The starting design is a nanobody modelled against a bacterial DUF3310 domain-containing protein. It sits on a mostly helical surface, with all three CDR loops and part of its framework making contact.

Target: MLDAINPNHYKSGDMQCIDSIKASMSEEAYRGYLKGSAQKYLWRYEDKHENQSEDLKKAEWFLKKLIEEVNNAGVS

Starting nanobody: QVQLQESGGGLVQPGGSLRLSCAASGSIEDLLYLGWYRQPPGKQREWVATIDEDGDTIYADSVKGRFAISRDNAKNTVYLQMNDLKPEDTAVYYCNAQDMDSQSWGQGTQVTVSS

Numbering runs sequentially along each chain, without an antibody scheme. Nothing here was measured in a lab: the structures and the effect of every edit are computed predictions.

The binder's CDR1 lies on a hydrophobic patch that includes target Ile21, Trp61 and Phe62. CDR2 brings acidic side chains to target Lys40, Arg44 and Lys58, while CDR3 reaches target Gln16 and Trp61. Each design is compared with its parent, the best design so far.

The first design changes binder Leu32 to Tyr and Ile58 to Leu. Leu32, in CDR1, nestles among target Tyr41, Lys58, Trp61 and Phe62, while Ile58, in CDR2, rests on target Ile21. In this binder, the pair is predicted to reduce binding. No reliable pose emerges. Tyrosine may be too bulky for the site, but the two edits cannot be separated.

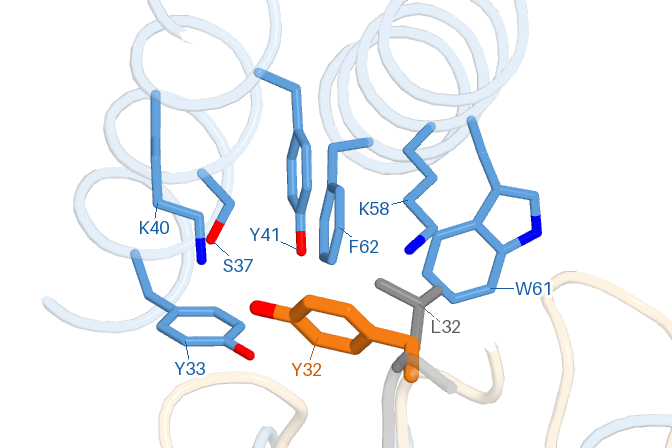
Leu32 to Tyr near target Tyr41, Trp61 and Phe62, with the old side chain gray, the new one orange and target residues blue. Only one of the repeated predictions is pictured each time, with dashes for its possible hydrogen bonds; the text follows the consensus of the predictions, so the two can differ.

Next, binder Leu32 to Phe tests that aromatic-lined site alone. Were the binder to take on this edit, the expected result would be a loss of binding. The ring reaches the same target residues, but binder Tyr33 loses contact with target Trp61, and binder Gln98 loses a hydrogen bond to the backbone of target Ile18. The larger side chain probably nudges its neighbours out of place.

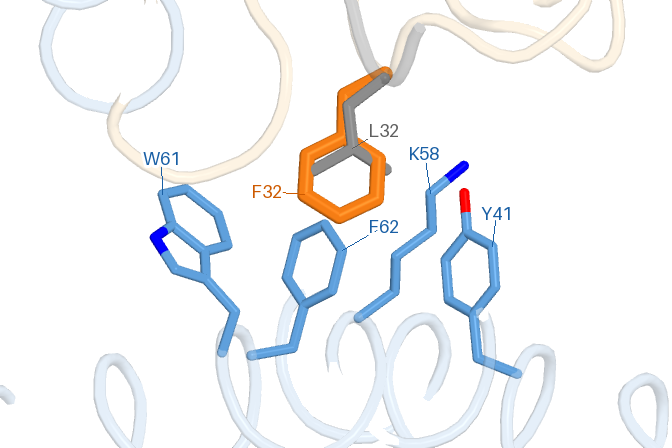
Leu32 to Phe among target Tyr41, Lys58, Trp61 and Phe62.

Another design combines binder Asp30 to Gln, Thr50 to Ser and Asp101 to Arg. In the parent, Asp30 forms a salt bridge with target Lys48, Thr50 leans on target Cys17, and Asp101 hydrogen-bonds to target Trp61. The combined change hurts predicted binding. Gln30 trades the salt bridge for a hydrogen bond, Ser50 only grazes Cys17, and Arg101 finds no lasting partner. Any of these could contribute.

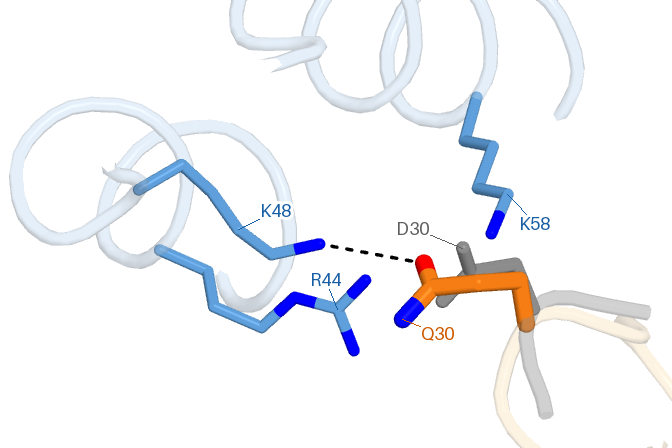
Asp30 to Gln beside target Arg44, Lys48 and Lys58.

Binder Leu32 to Pro comes with Asp101 to Leu, altering both the residue in the aromatic site and a hydrogen-bond partner of target Trp61. Together they sharply reduce predicted binding, and the model cannot place the binder with confidence. Proline is shorter than leucine and constrains the backbone, while leucine cannot make aspartate's hydrogen bond.

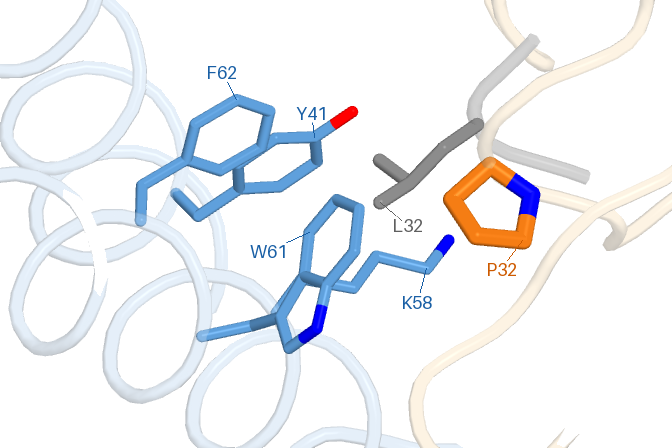
Leu32 to Pro with target Tyr41, Lys58, Trp61 and Phe62.

Leu32 to Pro appears again, now with binder Ile58 to Ala and Asp99 to Asn. Ile58 covers target Ile21, and Asp99, in CDR3, sits near the like charge of target Glu54. With all three, the expected result is a large loss of binding, with no dependable pose. Any relief from charge repulsion is plausibly outweighed by shrinking two hydrophobic contacts.

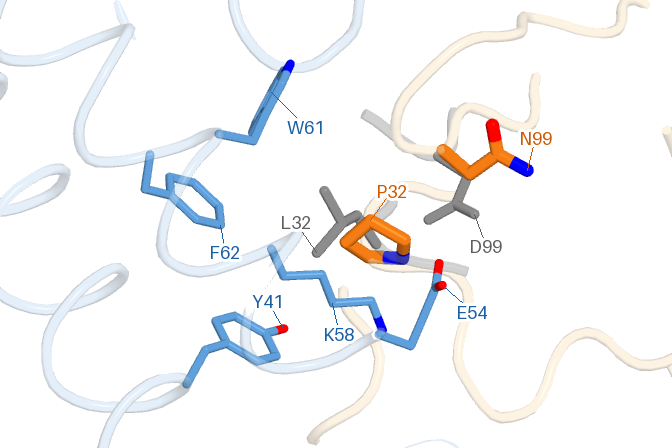
Leu32 to Pro and Asp99 to Asn, laid onto the parent's pose, near target Glu54, Lys58 and Trp61.

Binder Tyr33 to Thr replaces a CDR1 ring that spans target Cys17, Ile18, Ile21, Trp61 and Phe62 and hydrogen-bonds to the target's own Tyr33. The change hurts modelled binding and leaves the pose uncertain. Threonine is likely too small to cover so broad a patch.

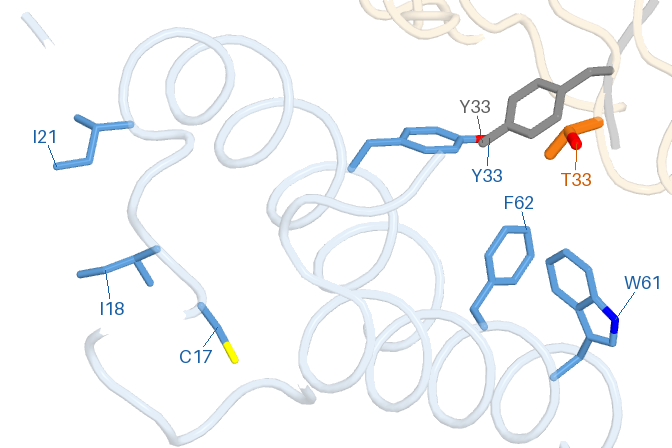
Tyr33 to Thr amid target Cys17, Ile21, Trp61 and Phe62.

The next design makes binder Tyr33 to Asp, Glu53 to Asp and Ile58 to Val. Tyr33 and Ile58 both touch target Ile21, while Glu53, in CDR2, bridges to target Arg44 and Lys58 and hydrogen-bonds to target Tyr41. In this binder, the trio is predicted to reduce binding greatly. No clear pose remains. All three side chains get shorter, and a charge facing the hydrophobic patch is probably costly.

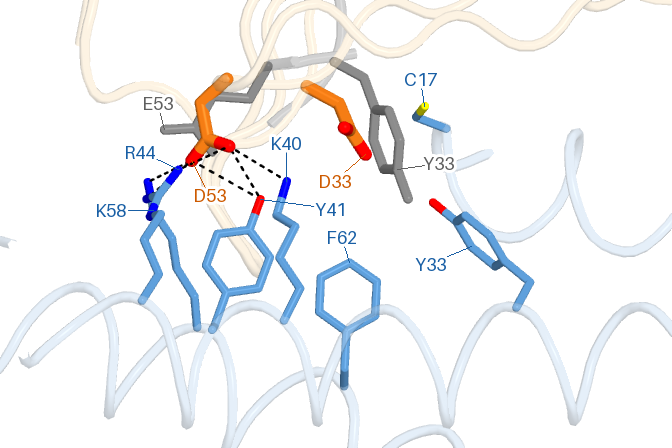
Glu53 to Asp and Tyr33 to Asp with target Tyr41, Arg44, Lys58 and Phe62.

Binder Asp30 to Tyr, Glu53 to Trp and Met100 to Gly arrive together. The two acids pair with target Lys48, Arg44 and Lys58, and Met100 lies along target Lys57, Lys58 and Trp61. Were the binder to adopt this set, the model would expect a steep loss of binding. It finds no trustworthy pose, perhaps because salt bridges and methionine's packing disappear at once.

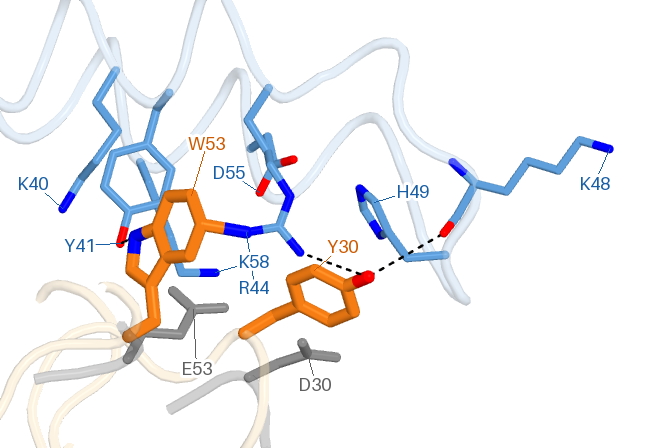
Glu53 to Trp and Asp30 to Tyr near target Arg44, Lys48 and Lys58.

Binder Asp54 to Phe swaps out a CDR2 residue that forms a salt bridge with target Lys40. The change helps predicted binding, and this design becomes the parent. The ring settles against target Lys40, Tyr41 and Arg44, while binder Asp52 and Asp56 take over pairing with Lys40. Lysine and arginine have long hydrocarbon stems, so the likely benefit is extra packing with the charge still satisfied.

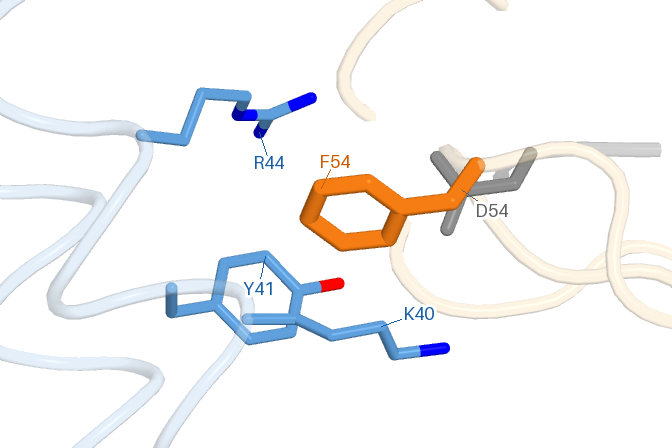
Asp54 to Phe against target Lys40, Tyr41 and Arg44.

On this parent come binder Asp52 to Gly, Phe54 to Tyr and Asp99 to Tyr. Asp52 pairs with target Lys40, Phe54 holds its new site, and Asp99 brushes target Lys58. Together, the edits are predicted to reduce binding severely, and the pose becomes unreliable. Removing a partner of Lys40 may matter, though no single edit can be blamed.

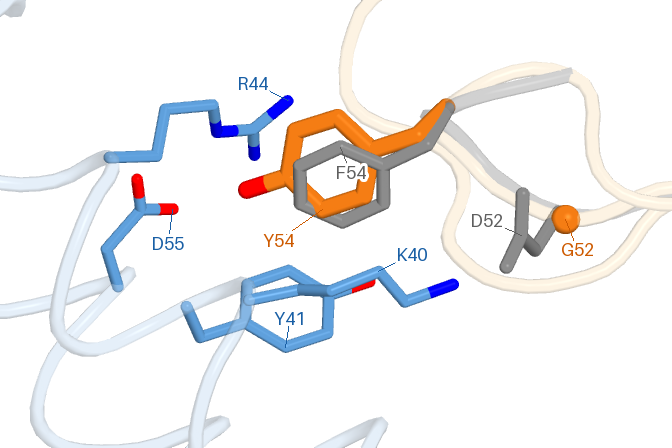
Phe54 to Tyr and Asp52 to Gly, laid onto the parent's pose, beside target Lys40, Tyr41 and Arg44.

Binder Asp56 to Lys reverses the charge on the other partner of target Lys40. Were the binder to take it on, the expected result would be weaker binding. The new lysine makes no stable contact with the target. A salt bridge has given way to a like charge, which probably explains the loss.

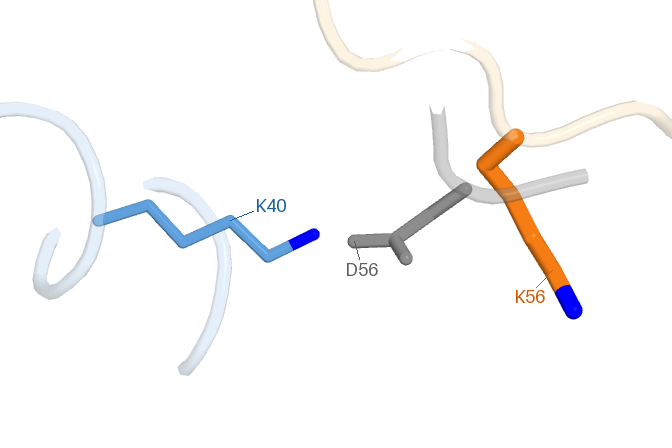
Asp56 to Lys near target Lys40.

Binder Tyr33 to Val revisits the ring that, in this parent, contacts target Cys17, Ile21, Tyr33 and Phe62. The change hurts predicted binding. Valine only skims target Tyr33 and Phe62, the pose shifts, and binder Leu32 loses its hold on Phe62. As with threonine, the side chain seems too small, even though this one is hydrophobic.

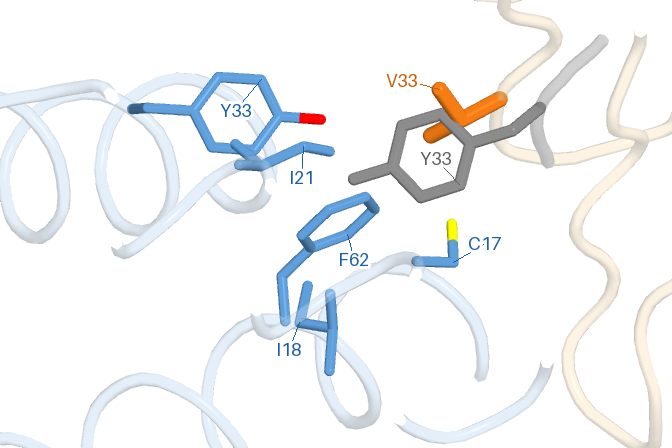
Tyr33 to Val with target Cys17, Ile21, Tyr33 and Phe62.

Binder Ile58 to Leu returns, this time with Gln103 to Asn. Ile58 now rests on target Ile21 and Tyr33, while Gln103, in CDR3, lightly touches target Asp14 and Met15. In this binder, the pair boosts predicted binding, and both edits are carried forward. Leu58 keeps the same partners, Asn103 hydrogen-bonds to the backbone of target Met15, and the binder's framework Arg45 meets target Ser12 and Met15. A closer fit around Met15 may explain the gain, though neither edit is isolated.

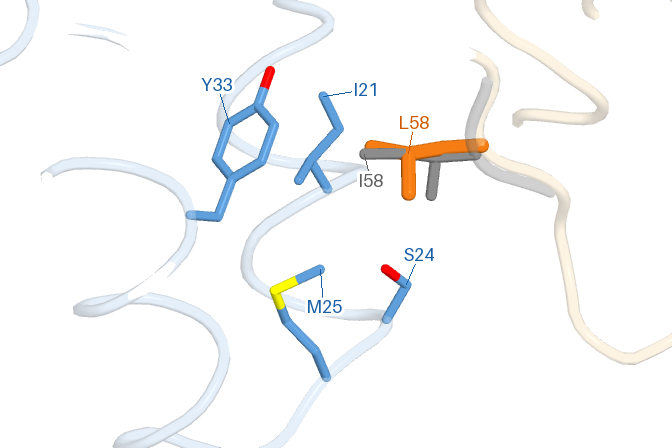
Ile58 to Leu near target Ile21, Met25 and Tyr33.

Then come binder Leu31 to Ile, Tyr33 to Phe and Asp99 to Gly. Leu31 has no regular target contact, Tyr33 occupies the hydrophobic patch, and Asp99 bridges to target Lys58 while lying close to target Glu54. With these edits, the expected result is an improvement in binding, and all three join the parent. Phe33 gives up the hydrogen bond but adds contact with target Ile18 and Trp61. Ile31 just reaches target Lys58, and Gly99 sheds both the bridge and the repulsion. Fuller hydrophobic coverage and less charge conflict are both plausible causes.

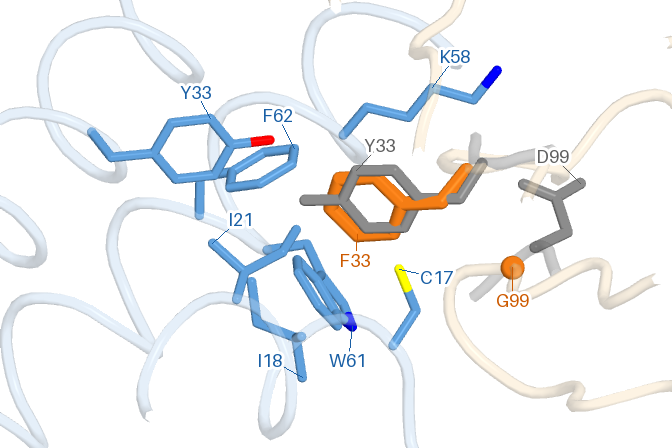
Tyr33 to Phe and Asp99 to Gly with target Ile18, Lys58, Trp61 and Phe62.

Binder Phe54 to Tyr, now alone, adds a hydroxyl to the ring lying against target Lys40, Tyr41 and Arg44. The change hurts predicted binding. Tyrosine keeps those contacts and hydrogen-bonds to the backbone of Lys40, but binder Asp52 loses its salt bridge to that lysine. The new bond appears to be a poor trade.

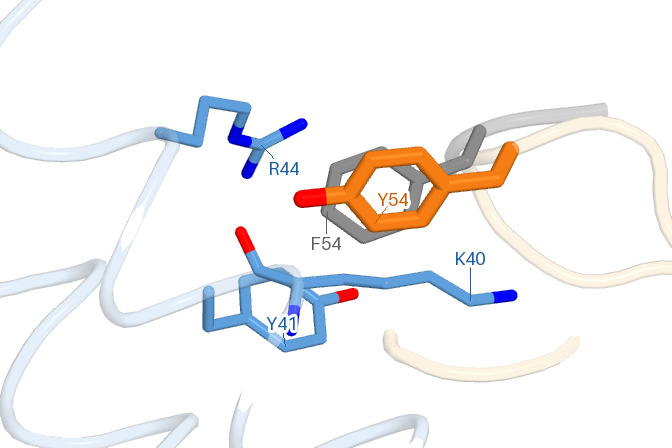
Phe54 to Tyr beside target Lys40, Tyr41 and Arg44.

Binder Phe54 to Asp puts the starting residue back at that same site. In this binder, the edit is predicted to reduce binding markedly. Asp54 regains its bridge to target Lys40, but contact with target Tyr41 and Arg44 goes, as does the bridge from binder Asp56. This suggests that the position is better spent on packing while its neighbours supply the charge.

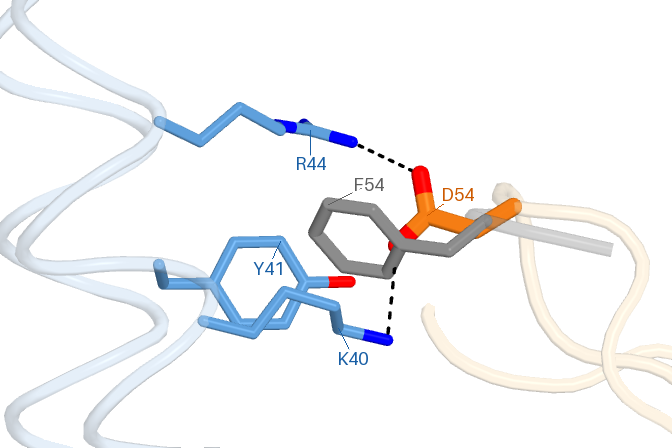
Phe54 to Asp beside target Lys40, Tyr41 and Arg44.

The best design overall carries Leu31 to Ile, Tyr33 to Phe, Asp54 to Phe, Ile58 to Leu, Asp99 to Gly and Gln103 to Asn. It is predicted to bind far better than the start, with a confidently modelled interface.

Final nanobody: QVQLQESGGGLVQPGGSLRLSCAASGSIEDILFLGWYRQPPGKQREWVATIDEFGDTLYADSVKGRFAISRDNAKNTVYLQMNDLKPEDTAVYYCNAQGMDSNSWGQGTQVTVSS

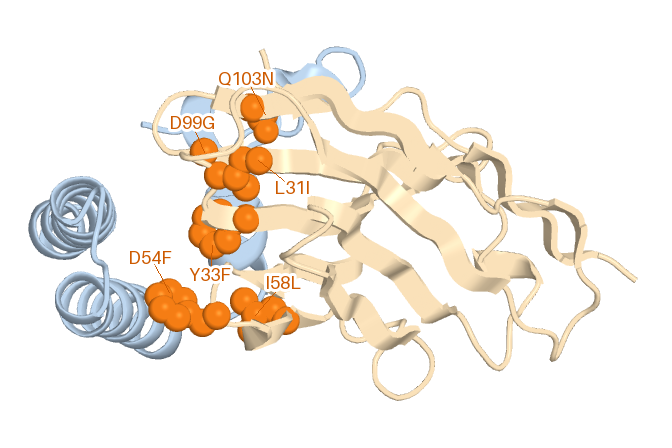
The final complex, with the target pale blue, the binder pale orange and side chains that differ from the start as orange spheres.

Against this target, the predictions favor a well-fitted hydrophobic core around target Ile21, Trp61 and Phe62. That means leucine at binder position 32 and an aromatic ring at 33, supported in the best design by binder Leu58 and Met100. On the basic side, they favor phenylalanine at binder position 54, flanked by acids: binder Asp52 and Asp56 for target Lys40, and binder Glu53 for target Arg44 and Lys58. Binder Gln98 and Asn103 add hydrogen bonds to the target backbone from Met15 to Ile18.

The predictions argue against a ring at binder position 32, a small side chain at 33, tyrosine or aspartate at 54, and a positive charge at 56. Proline at 32 and removal of the acids at 52 or 53 also look risky, although those edits were only tried alongside others.